Client: The target is the ribonuclease VapC, possibly a single domain of it.

Target sequence: MIGLDTNVLVRYIMQDEAKQAAKATKLIEGLTAQEPGFITLVSVVELVWVLSSSYDLAREQVVQALDVILRSKQLVVDQAEHVVRALRAYGAGSADFADCLIERTAVAAGCTKTMTFDVGASKTAGMTLIQ

Starting binder: DEDEEEEELEEEFEELAKEYKKSSPSDSLRLLFKMARILFKLAAKKSKKAKEHYKQFNKFLKERSSEYEDYLNR

This is the structural model for those sequences.
Amino acid sequence: MIGLDTNVLVRYIMQDEAKQAAKATKLIEGLTAQEPGFITLVSVVELVWVLSSSYDLAREQVVQALDVILRSKQLVVDQAEHVVRALRAYGAGSADFADCLIERTAVAAGCTKTMTFDVGASKTAGMTLIQ
Amino acid sequence: DEDEEEEELEEEFEELAKEYKKSSPSDSLRLLFKMARILFKLAAKKSKKAKEHYKQFNKFLKERSSEYEDYLNR
């Protein structure tokens, strides 16, 4: 199992730099369920940010890209169950993906709530506003 | 010319969708991202027809993995 850096994923998904995209394609499409690529939680958050901020992809397009990744047997996403739930919340609302993932991973750890100063996160990411 | 480019993208999407329906699991990642990139281009052009292709694409995603749906039910 080999780790995949965020930039490798970006080159593969967007195909926007010919030489690196070709190398990323060869690497990723050579992976199998027996020898998969691994994607860390940090890279998932960074990937969402890059796609939305650097490539101006709409929220729905970002969700679709990550859905392809999460449904691929040759790619293993760290804590995929919680990433899937965070992605659903991200796609359904207006919250930042990082907030959705913070809330989901906190629930997975047994937290009854996740406290925030951010009014937006309290309304859209399932967090509890500090009064 | 913009209408011609949009038609070419839609034709390419349809050809990829046909190939996807015949594909093995090992090819599905490649084909899904090829289709997704076309949808990105159609959205950037504000194509009114992109919505129908997005629906088809999402149907393909739902058909490919029941494990994803299991996560949502836990």

Where does the binder sit?

Consultant: On a mostly helical surface. Binder helix 2 lies against target Y12, I13, A65 and V68, helix 3 against Q64 and R71, and helix 4 near V84. All structures and outcomes here are computed, and none has been measured. Each trial is compared with the parent sequence, the best design so far.

Client: Is S26→N/R30→I/R37→Y/L72→Q predicted to bind more tightly than the parent sequence?

Consultant: No, far less tightly, with no reliable pose. In the parent, binder R37 hydrogen-bonds to the target Y12 backbone, R30 touches target E29, and L72 rests on target V84 and R88. No single mutation can be blamed.

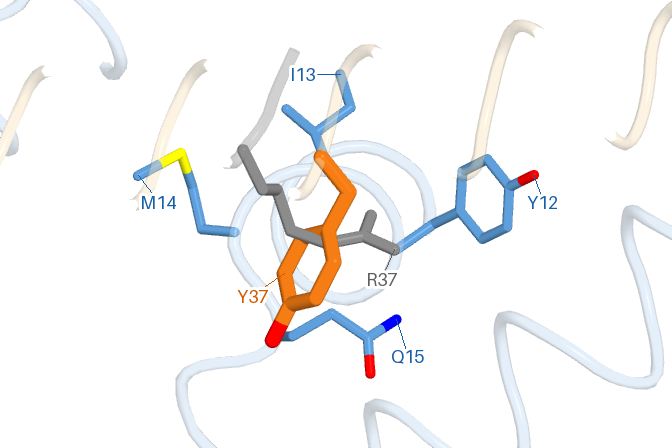
R37→Y beside target Y12, I13, M14 and Q15, with the old side chain gray, the new one orange and target residues blue. Each close-up shows one of several predicted models, with close polar atoms joined by dashes; the discussion ignores those that don't recur across predictions.

Client: How does L29→Q/N58→D/L61→R/E69→Q compare in predicted affinity?

Consultant: It falls far short, and its placement is uncertain. The binder leucines that meet target L75 and V68 become polar, and its salt bridge to target R71 loses the acid. Any of these could contribute.

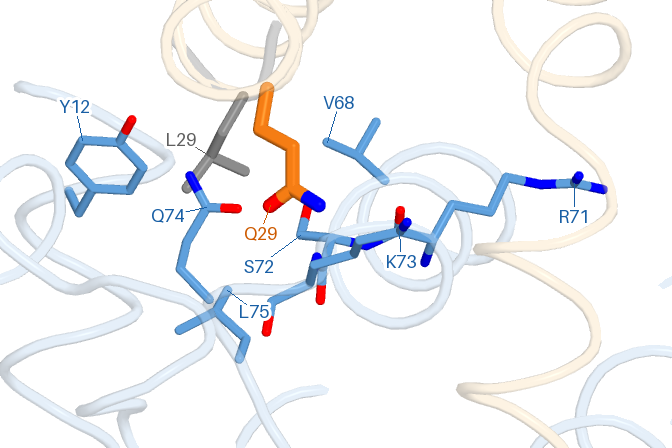
L29→Q, overlaid on the parent pose, near target S72, Q74 and L75.

Client: Would Y68→Q be worth keeping?

Consultant: Not especially; predicted binding barely changes. This binder loop tyrosine hydrogen-bonds to target D67 and lies against L70, R71 and V84. Glutamine bonds to the target R71 backbone instead, so the ring seems dispensable here.

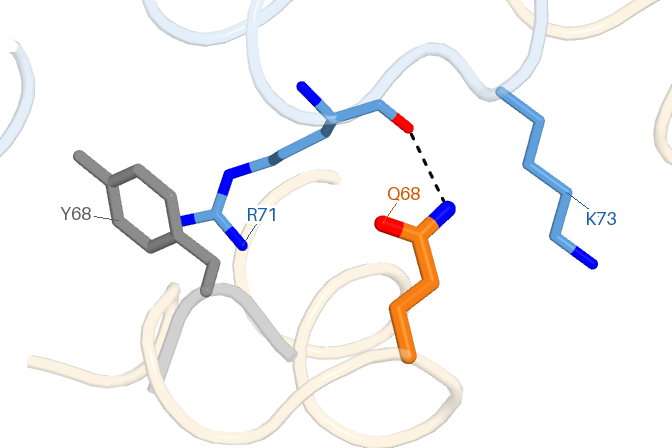
Y68→Q, overlaid on the variant pose, with target R71 and K73.

Client: Does Y71→R tighten modelled binding?

Consultant: No, it is about as tight. The tyrosine in binder helix 4 covers target A80, E81 and V84, while arginine finds no lasting contact. That patch apparently contributes little in this design.

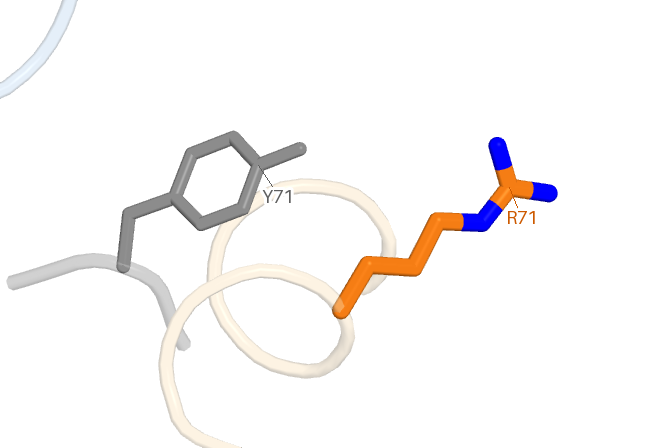
Y71→R, overlaid on the variant pose, with no target residue close enough to draw.

Client: Where does E67→R stand against the parent sequence?

Consultant: It outperforms it in predicted affinity and becomes the new parent. The loop glutamate has no stable partner, whereas arginine hydrogen-bonds to the backbone of target A33 and K73 and leans on K73 and V76. Its long side chain can donate bonds to carbonyl oxygens, which glutamate cannot, and that plausibly explains the gain.

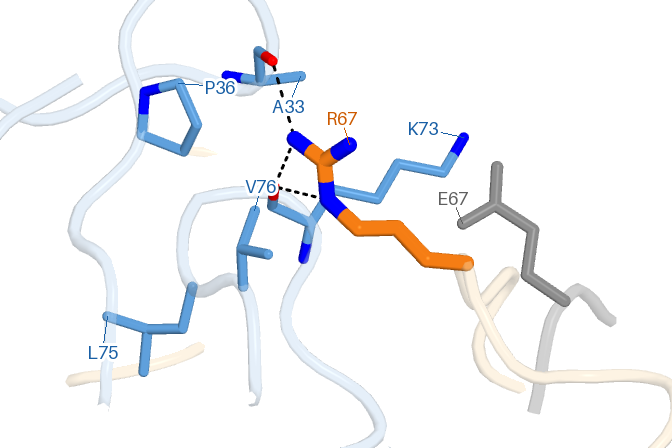
E67→R, overlaid on the variant pose, with target A33, K73 and V76.

Client: Should L32→V/R64→F/S66→D/R67→M be adopted?

Consultant: No, predicted binding declines sharply, leaving no dependable pose. Binder R64, S66 and R67 bond to the target backbone at R71, L70 and K73 respectively. Their replacements are poor donors, a possible cause, though binder L32 against target V68 changes too.

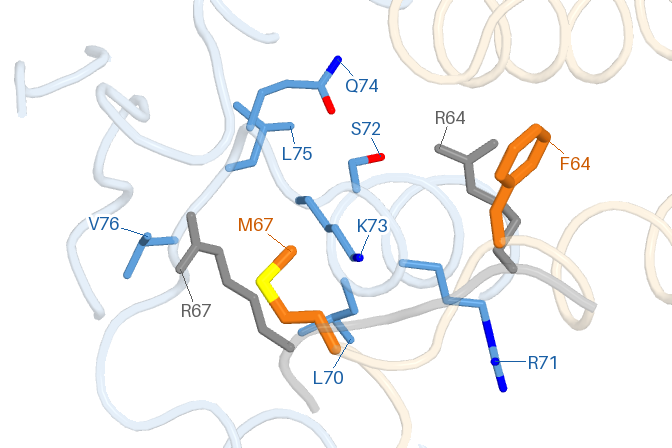
R67→M and R64→F, overlaid on the parent pose, along target L70 to V76.

Client: Is R37→K expected to bind more tightly?

Consultant: No, less tightly. In this parent, the arginine bonds to the target I13 backbone and contacts M14 and Q15. Lysine bonds to the target M14 backbone instead, and binder F40 loses touch with M14. Charge alone seems insufficient; arginine's broad, flat tip may fit better.

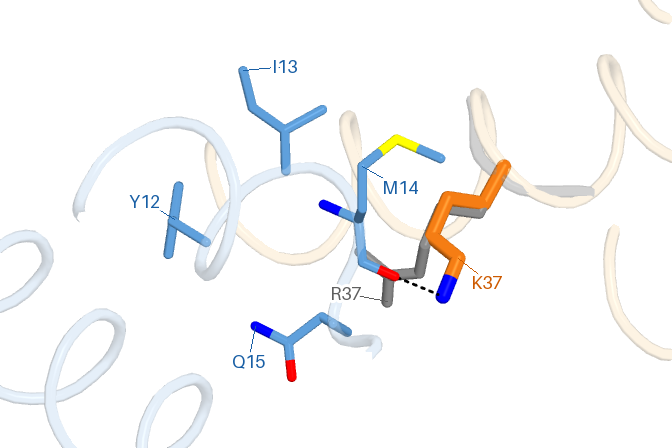
R37→K beside target Y12, I13, M14 and Q15.

Client: How does Y71→P compare?

Consultant: It falls short in predicted affinity. Proline keeps a backbone bond to target R88 but gives up the packing on E81 and V84, and neighboring binder L72 loses contacts. Since arginine was tolerated here earlier, distortion of helix 4 is a likelier cause than the missing ring.

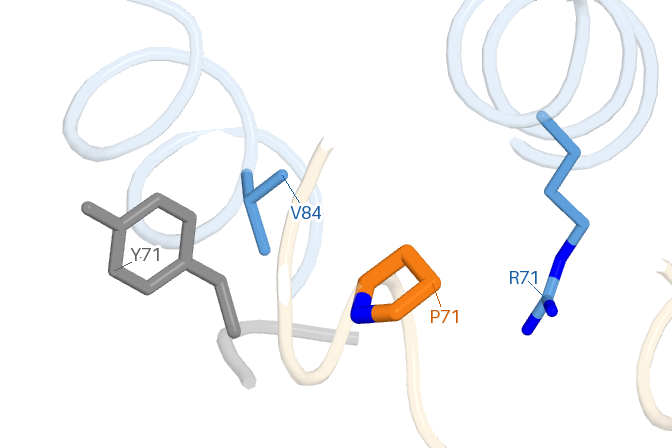
Y71→P, overlaid on the variant pose, with target R71 and V84.

Client: Would L72→D be worth keeping?

Consultant: No, modelled binding declines. The binder leucine nestles against target L70, R71 and V84, while aspartate holds on to nothing. A short, charged side chain probably suits this largely nonpolar patch poorly.

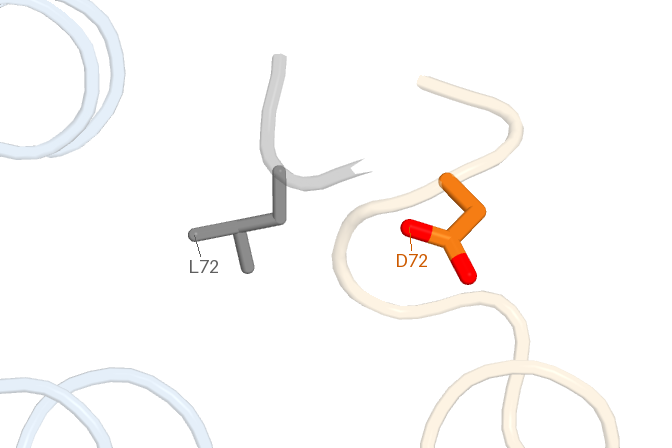
L72→D, overlaid on the variant pose, with no target residue near enough to show.

Client: Does Y68→F give tighter predicted binding?

Consultant: No, much weaker. In this parent the tyrosine hydrogen-bonds to the target V77 backbone. Phenylalanine lacks the hydroxyl and sits against target D67, L70, R71 and V84, while binder F57 and L61 lose target V68. With glutamine tolerated earlier, the position may need a polar group more than a ring.

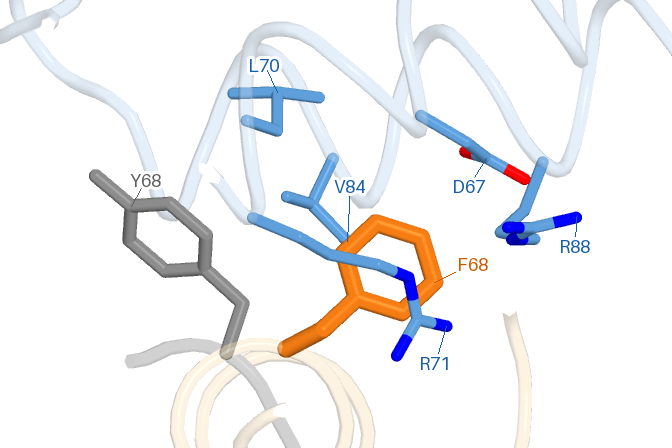
Y68→F, overlaid on the variant pose, with target D67, L70, R71 and V84.

Client: How does R30→K/F33→A/F40→Y/S66→E measure up?

Consultant: Its predicted affinity is far lower, and no convincing pose emerges. Binder F33 fills a hydrophobic patch of target Y12, I13, A65, V68 and I69, which alanine is too small to cover. That is a natural suspect, but the other mutations confound it.

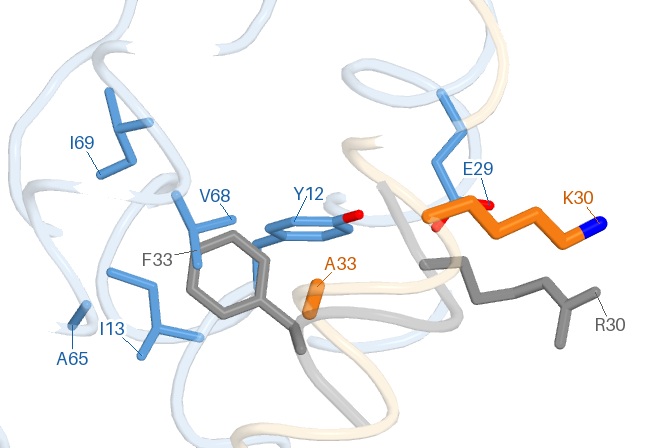
F33→A and R30→K near target Y12, I13, E29, A65, V68 and I69.

Client: Should L32→V alone be adopted?

Consultant: No, predicted binding declines. Both side chains touch target V68, although binder R64 and S65 lose hydrogen bonds to target R71 and K73. The local contacts leave the result unexplained, but valine's branching is generally less comfortable in a helix.

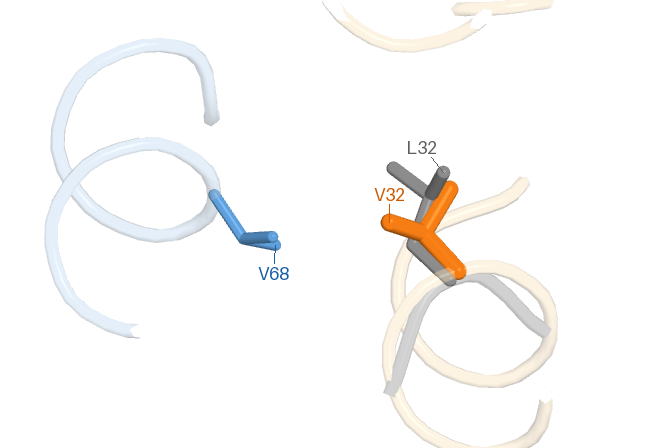
L32→V against target V68.

Client: Is N73→P modelled as binding more tightly?

Consultant: No, less tightly. Either binder residue only grazes target R88, but with proline, binder S65 and S66 lose their bonds to target K73 and L70. Proline may disturb helix 4 and shift the preceding loop.

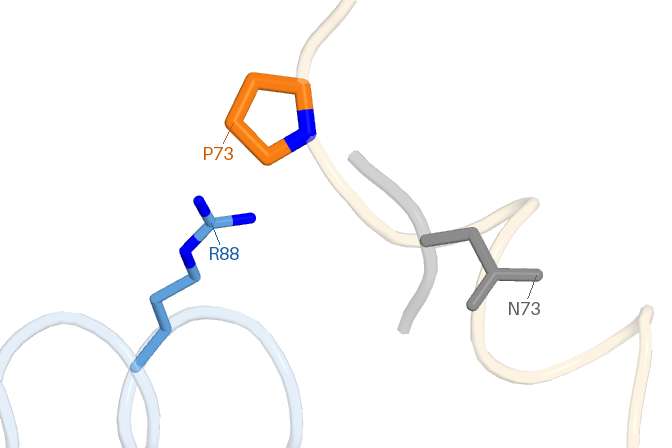
N73→P, overlaid on the variant pose, with target R88.

Client: How does R37→E compare with the parent sequence?

Consultant: It falls far short in predicted binding, with no credible pose. Glutamate cannot replace arginine's hydrogen bond to the target I13 backbone, and it likely brings negative charge toward carbonyl oxygens. That fits the milder loss with lysine, which can still donate.

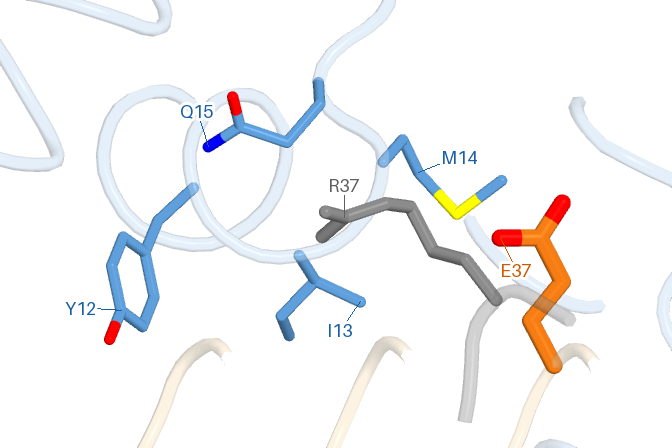
R37→E beside target Y12, I13, M14 and Q15.

Client: Would R37→V/L61→D/K62→D/R74→W be worth keeping?

Consultant: No, predicted binding drops steeply and the pose is unresolved. Binder R37 loses its donor group, and an acid replaces binder L61 against target D67 and V68. Both look unfavorable, but their effects cannot be separated.

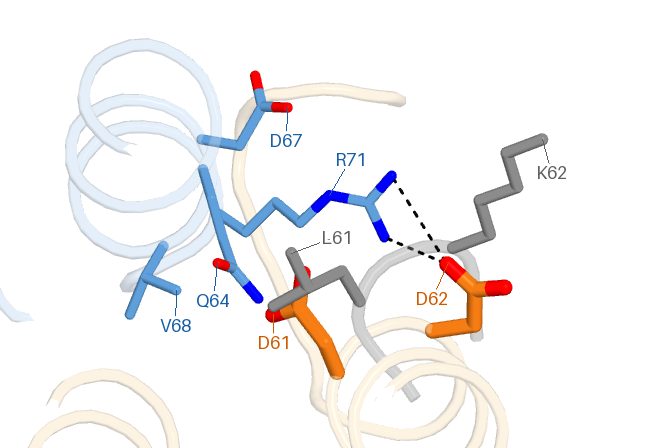
L61→D and K62→D near target Q64, D67, V68 and R71.

Client: Is A36→L predicted to bind more tightly?

Consultant: Yes, far more tightly, and it becomes the parent. Alanine in binder helix 2 makes no persistent contact, whereas leucine reaches target Q64 and A65. It probably fills a gap between binder F33 and F40, extending their nonpolar surface. Binder R37 also regains its bond to the target Y12 backbone.

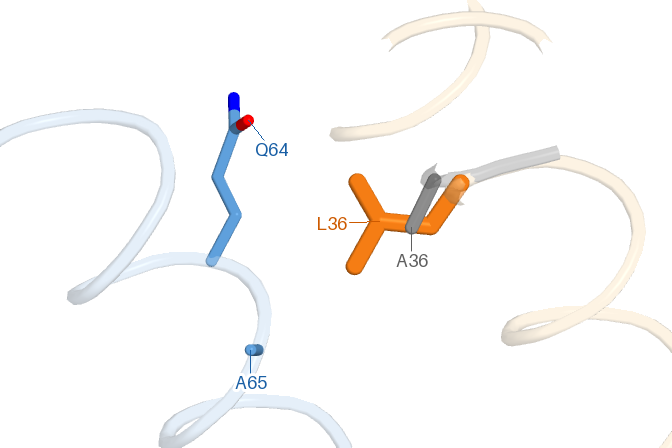
A36→L against target Q64 and A65.

Client: How does L32→N/Y68→N/E69→S/Y71→L compare?

Consultant: It outperforms the parent sequence in predicted affinity, and all four mutations carry forward. Binder N32 still touches target V68, N68 trades ring packing for a bond to the target L70 backbone, S69 brushes target R71, and L71 keeps contact with target E81. Binder R67 and N73 gain bonds to target R71. A better-seated loop is plausible, but no mutation earns individual credit.

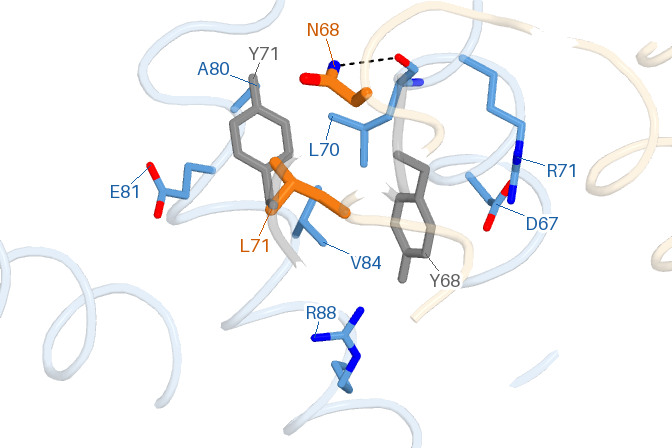
Y71→L and Y68→N near target L70, R71, E81, V84 and R88.

Client: Should L29→M be adopted?

Consultant: Not especially; modelled binding barely changes, so leucine stays. Both binder residues contact target S72, Q74 and L75, and methionine swaps Y12 for I28. Either flexible hydrophobic chain seems adequate.

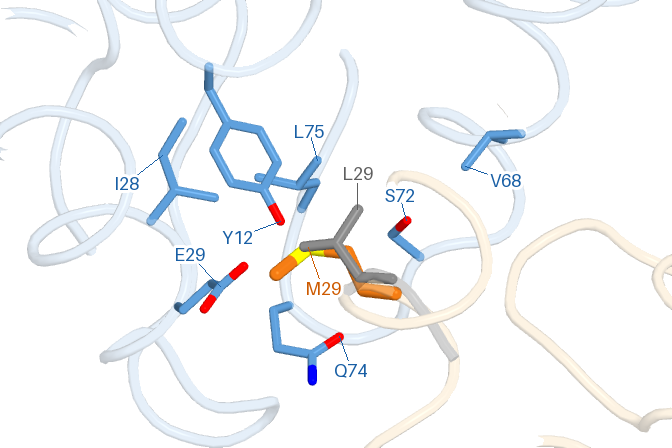
L29→M among target Y12, I28, S72, Q74 and L75.

Client: Which design is best overall, and what does this target want?

Consultant: The design carrying L32→N/A36→L/E67→R/Y68→N/E69→S/Y71→L, with a confidently modelled interface and far better predicted binding than the start.

Final binder: DEDEEEEELEEEFEELAKEYKKSSPSDSLRLNFKMLRILFKLAAKKSKKAKEHYKQFNKFLKERSSRNSDLLNR

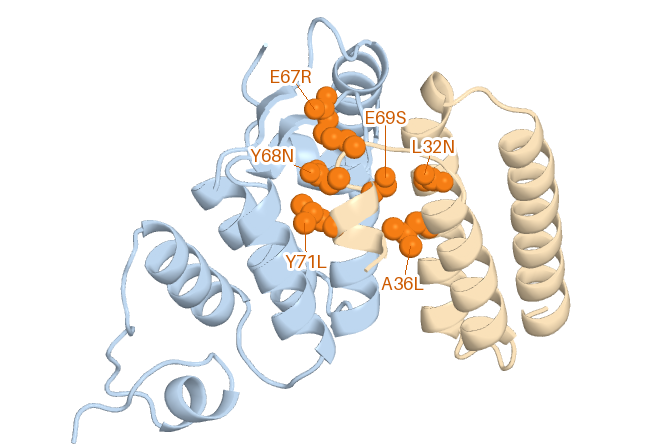
The final complex, with the target pale blue, the binder pale orange and side chains that differ from the start as orange spheres.

Consultant: The predictions favor a nonpolar face on binder helix 2, with leucine at 36 against target Q64 and A65 and leucine or methionine at 29. Binder F33, F40, F57 and L61 complete the core around target I13, M14 and V68, though none is tested alone.

They also favor hydrogen bonds to the target backbone: from binder R37 to target Y12 and I13, from binder R67 to target S72, K73 and L75, and from a polar residue at binder 68. Leucine at binder 72 suits target L70 and V84. On the binder, they disfavor lysine or glutamate at 37, valine at 32, phenylalanine at 68, aspartate at 72, and proline at 71 or 73.